The target is the polyhydroxyalkanoic acid system protein (PHA_gran_rgn) from Aeoliella, possibly a single domain of it.

Target sequence: MPQFNVSVPHYTTKEEASTKIRYLLEGISAKYSDKIKNLEQTFDGDRMQFSFKTLGMNVTGEGLVDDEYVTVKGNIPIAAMMFKGQIESTIKDSLVRLLKPPKA

Starting nanobody (VHH), numbered sequentially along the chain: EVQLVESGGGLVQAGGSLRLSCAASGSTFSDYGVGWYRQAPGKQRVVVASILTTGTPYYSNSVKGRFTISRDNAKNTVYLQMNSLKPEDTAVYYCWLMNYDYTAYWGQGTQVTVSS

The two are predicted to dock like this:
Amino acid sequence: MPQFNVSVPHYTTKEEASTKIRYLLEGISAKYSDKIKNLEQTFDGDRMQFSFKTLGMNVTGEGLVDDEYVTVKGNIPIAAMMFKGQIESTIKDSLVRLLKPPKA
Amino acid sequence: EVQLVESGGGLVQAGGSLRLSCAASGSTFSDYGVGWYRQAPGKQRVVVASILTTGTPYYSNSVKGRFTISRDNAKNTVYLQMNSLKPEDTAVYYCWLMNYDYTAYWGQGTQVTVSS
């Protein structure tokens, strides 16, 4: 199965990073609302599971937080494999923005 | 520009209750993830509770079962009901909200002091 896997250091506590990751897909889904449909998420402590449809295809995955990193990984359909780099870049850029310290 | 105004802090005896409110102006909560952080003396600011745009709540382990977060999008207000308060809950409590582009805004904070 083709997979994507993005890890970004969070530079904060595991608890704070776990709270922030809950907003990751809301931001991505809003930005790409014409392409991302049926977003579903479940949360269990430091773990998030998600699924959505894009271009008629299912994408599934999970977000995981440990003491140093936030990791988002999952499966992409073979038909979307050519976009793996773009998917990983979008997730990485979103995580970097999400994990920046809040502005006063 | 979003402005946040917290209220409801104060001094309370252990075992008591407080209800914090945070009202936003300049935007609507329906577009934002919102929550509460706190900072105890000499410690880092840490999450207490948050609530997604969809209404899904999150609670830190230290407050689960005692605190309840809720949002009233019609009033642009988020609430934190704090029950069974402990001296360890003493902190400045900050309202916080995050836009879909991950821009975050903070209130100025409200002091909660729990005496033994």

All structures and outcomes below are computed, and none has been confirmed by experiment.

## Step 1: Y58L

Y58L, in the binder's CDR2, is predicted to impair binding relative to the starting design, which serves as the template. The replacement trades an aromatic ring for a branched aliphatic group. Neither design is placed reliably on the target, so contacts cannot explain the difference.

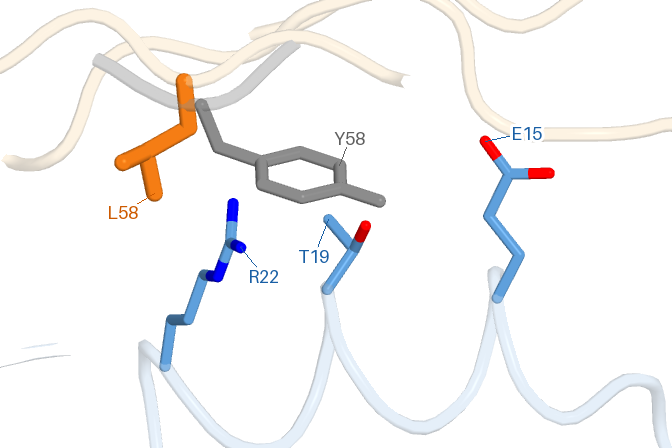
Y58L near target E15, T19 and R22, with the old side chain in gray, the new one in orange and target residues in blue. In every panel, a dashed line is a polar contact in that particular model; the text goes by what most predictions agree on, which may be fewer bonds.

## Step 2: Y102N

With Y102N in CDR3, predicted affinity decreases. Asparagine can still form hydrogen bonds but lacks tyrosine's reach and broad surface. The binding mode remains uncertain, and the template is unchanged.

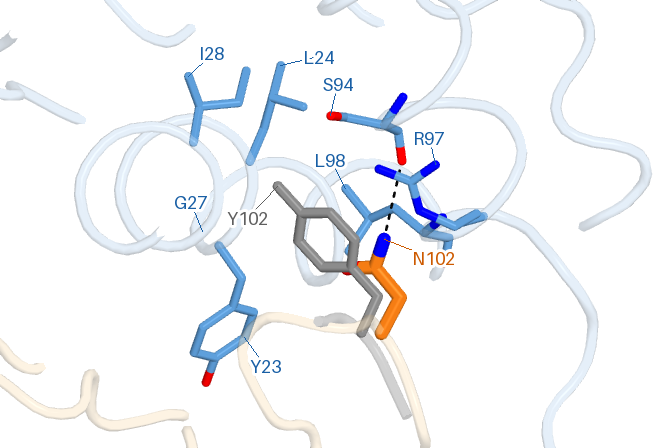
Y102N with target residues including L24, I28, R97 and L98.

## Step 3: S50R

The CDR2 replacement S50R ranks worse than the template. A small neutral side chain becomes long and positively charged, but without a dependable pose the effects of size and charge cannot be separated.

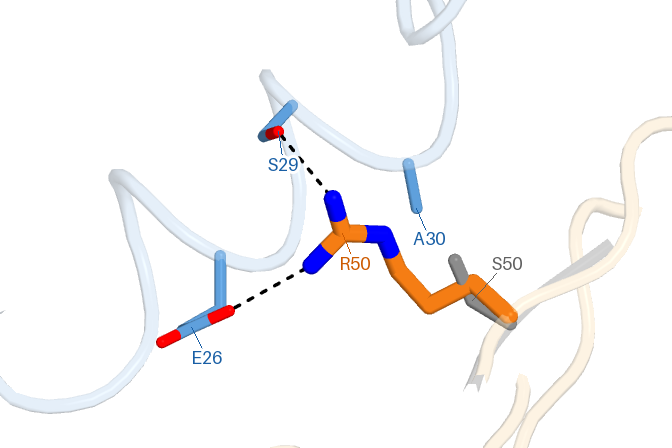
S50R with target E26, S29 and A30, the old binder superimposed on the new pose.

## Step 4: S50Y

S50Y is predicted to bind worse than the template. Tyrosine retains a hydroxyl but carries it on a bulky ring. As with arginine, the model settles on no clear arrangement, and serine stays.

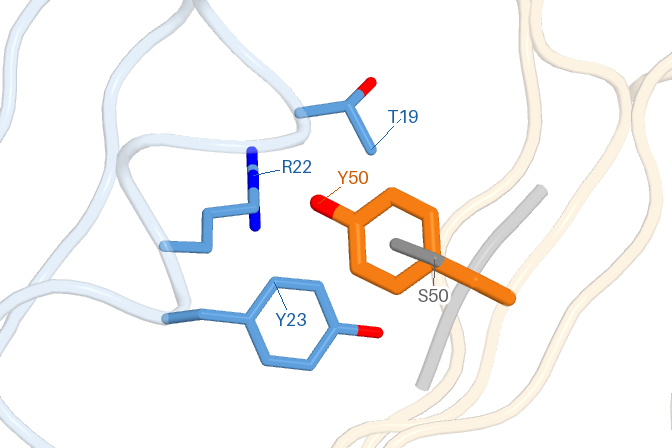
S50Y with target T19, R22 and Y23.

## Step 5: Y102F

Y102F makes the nanobody less likely to bind, by the model. Only the hydroxyl is removed, which suggests that this group contributes, although neither structure is certain enough to identify a partner.

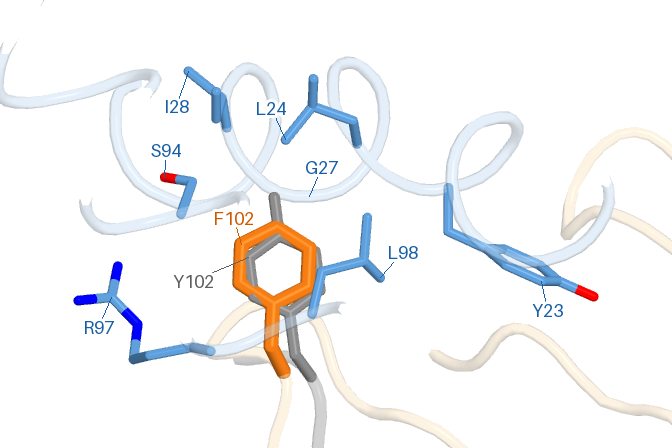
Y102F with target residues including L24, G27, I28 and S94.

## Step 6: Y102I

Y102I lowers predicted affinity, and the complex is still poorly defined. Since asparagine, phenylalanine and isoleucine all fall short of tyrosine, this position may need a ring and a polar tip together.

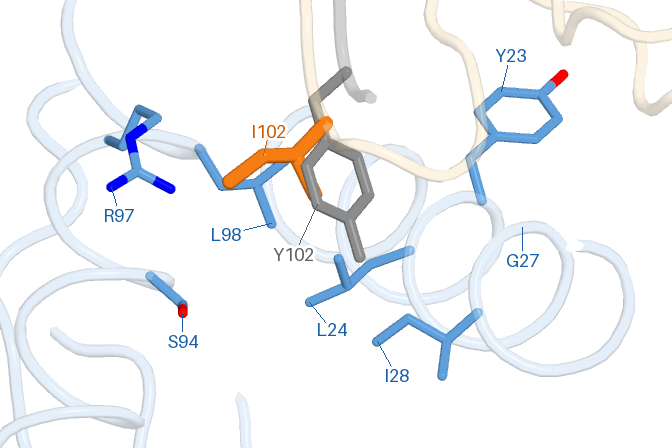
Y102I with target residues including Y23, L24, I28 and L98.

## Step 7: Y100N

Y100N, in CDR3, ranks about level with the template and is not adopted. Shrinking this tyrosine appears to cost little, though that is weak evidence while the nanobody's placement is unresolved.

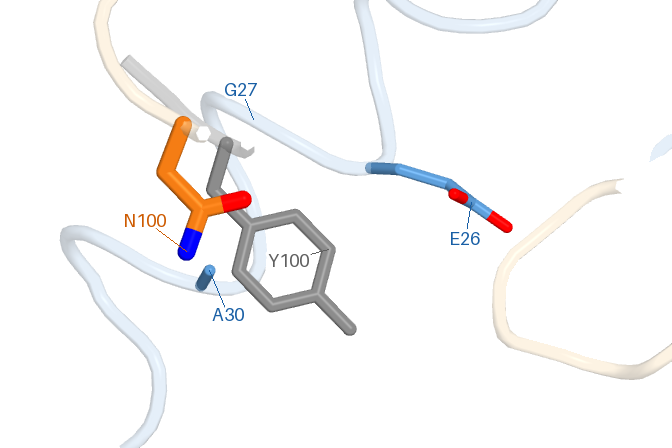
Y100N with target E26, G27 and A30.

## Step 8: W96F

W96F, at the base of CDR3, is predicted to impair binding. Phenylalanine offers less aromatic surface than tryptophan and lacks its ring NH. No trustworthy contacts show which loss matters.

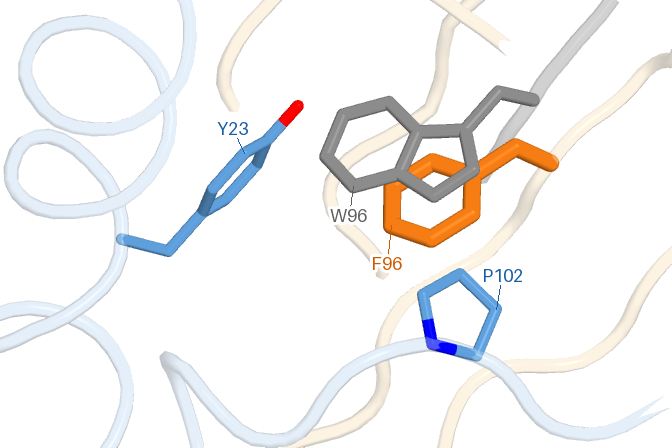
W96F with target Y23 and P102.

## Step 9: L52F

After L52F in CDR2, the design ranks worse. The side chain stays hydrophobic but becomes larger and flatter. Its position on the target is again uncertain, and the starting design remains the template.

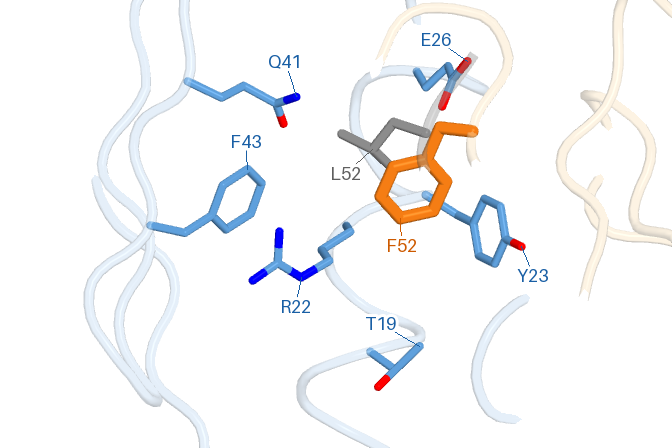
L52F with target residues including R22, Y23, E26 and F43.

## Step 10: Y58F

Y58F is predicted to improve binding greatly and becomes the template. A well-defined pose emerges, in which binder F58 rests against target R22, in a helix, and F43, in a strand. A phenyl ring suits both an arginine side chain and another aromatic ring. Because leucine ranked worse than tyrosine, the inference is that this site favors a ring without a hydroxyl, rather than hydrophobicity alone.

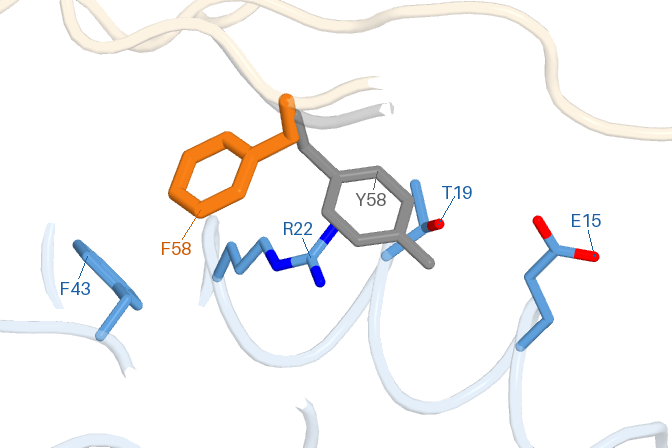
Y58F with target E15, T19, R22 and F43.

## Step 11: Y100N

On the F58 template, Y100N leaves predicted affinity essentially unchanged. Either side chain lies against target A30, whose methyl group offers little surface, so the large ring probably adds little. Tyrosine is retained.

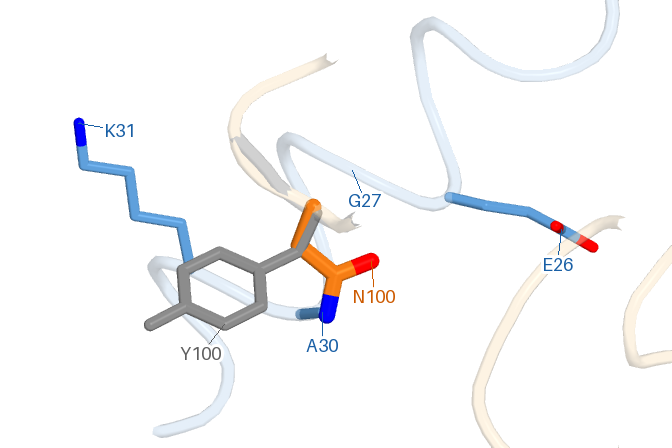
Y100N with target E26, G27, A30 and K31.

## Step 12: V34A

With V34A in CDR1, predicted affinity increases, and the replacement joins F58 in the template. Binder residue 34 hydrogen-bonds to target Y23 through its backbone before and after the change, and the backbone of binder I51 now does so too. The smaller side chain may let the neighboring main chain settle differently around Y23, an indirect effect.

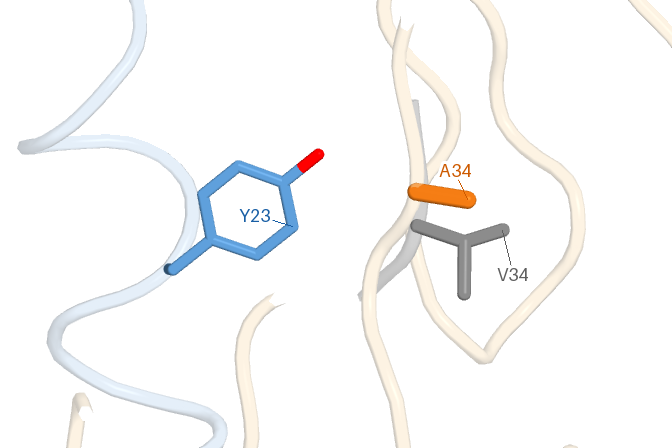
V34A with target Y23.

## Step 13: I51V

I51V, in CDR2, makes no appreciable difference to predicted binding. The binder's backbone hydrogen bond to target Y23 persists, as expected for a contact that does not involve the side chain. The template keeps isoleucine.

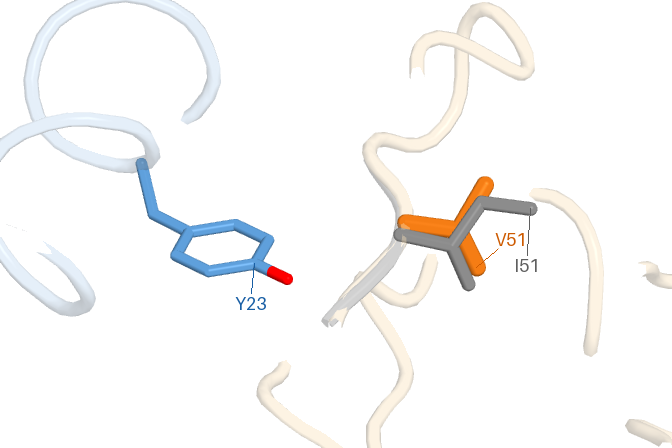
I51V with target Y23.

## Step 14: G33T

G33T, in CDR1, is predicted to bind far worse than the template. Glycine only grazes target Y23, whereas threonine presses against it, and binder S50 also comes into closer contact with Y23. Meanwhile, the backbones of binder A34 and I51 lose their hydrogen bonds to Y23, and framework V47 parts from target E15. The branched side chain probably takes up room that Y23 needs and shifts the interface. Glycine stays.

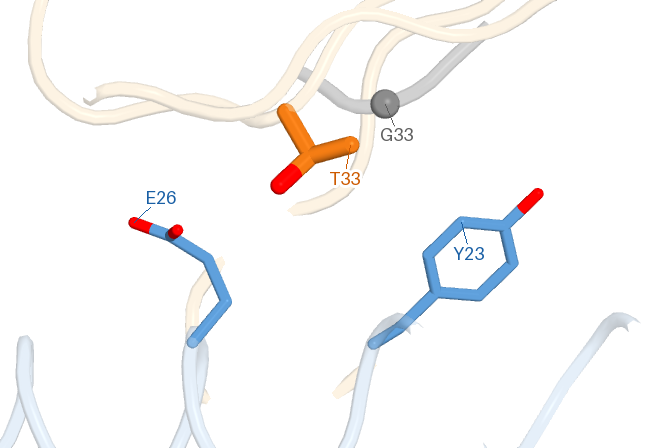
G33T with target Y23 and E26.

## Step 15: T53N

The CDR2 replacement T53N ranks worse and is set aside. Binder T53 sits against target E26 and hydrogen-bonds to it through both backbone and side chain, while N53 makes only marginal contact. Threonine's short hydroxyl-bearing side chain seems to meet the carboxylate in a geometry that the longer amide does not reproduce.

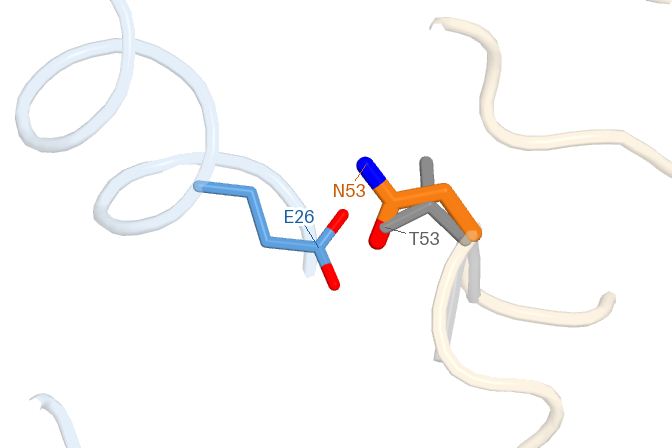
T53N with target E26.

## Step 16: S50H

S50H is predicted to improve binding and is carried forward. Serine scarcely reaches target T19, R22 and Y23, whereas histidine fits against them and hydrogen-bonds to R22 and Y23. The backbone bonds from binder A34 and I51 to Y23 disappear, so they are evidently dispensable in this design. A compact polar ring may fill a space too small for arginine or tyrosine, although those were tested only on the starting template.

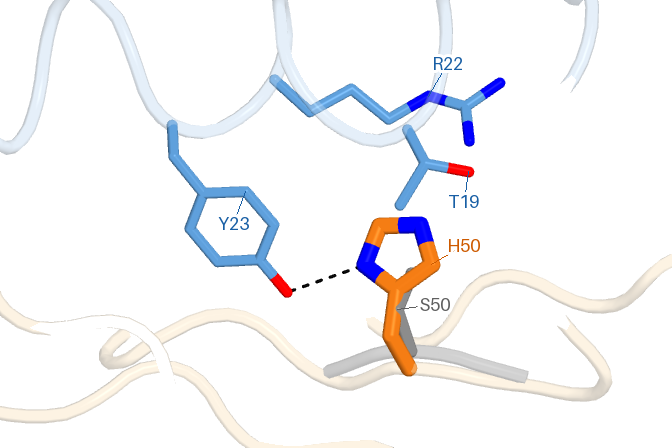
S50H with target T19, R22 and Y23.

## Overall best design

The best design, V34A/S50H/Y58F, ranks far better than the start and has a confidently predicted interface.

Its sequence is: EVQLVESGGGLVQAGGSLRLSCAASGSTFSDYGAGWYRQAPGKQRVVVAHILTTGTPFYSNSVKGRFTISRDNAKNTVYLQMNSLKPEDTAVYYCWLMNYDYTAYWGQGTQVTVSS

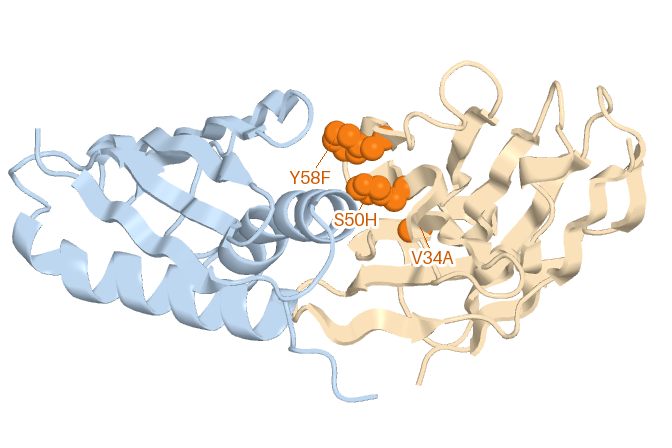
The final complex, with the target in pale blue, the binder in pale orange and the side chains that differ from the start as orange spheres.

## What the predictions favor

The modelled site is mostly helical and centers on target R22 and Y23, with F43 alongside. Here the predictions favor phenylalanine at binder position 58, against R22 and F43, and histidine at 50, which combines packing with hydrogen bonding. Binder L52 lies against R22, Y23 and F43, and W96 against Y23. Small residues are preferred nearby, with glycine at 33 and alanine at 34. Target E26 is better served by threonine at 53 than by asparagine.

In CDR3, tyrosine is favored at 102. It contacts target L24, G27, S94, R97 and L98 and hydrogen-bonds to the backbone of L24 and I28, which plausibly explains why replacements lacking its hydroxyl ranked worse. Binder M98 meets target K20, Y23 and L98, framework Y37 hydrogen-bonds to target E16, and framework V47 touches target E15, but these positions were not varied. Position 51 tolerates valine and position 100 tolerates asparagine.

The predictions argue most strongly against threonine at 33 and against keeping the hydroxyl at 58. On the less certain evidence of the starting template, they also disfavor leucine at 58, arginine or tyrosine at 50, and phenylalanine at 52 or 96.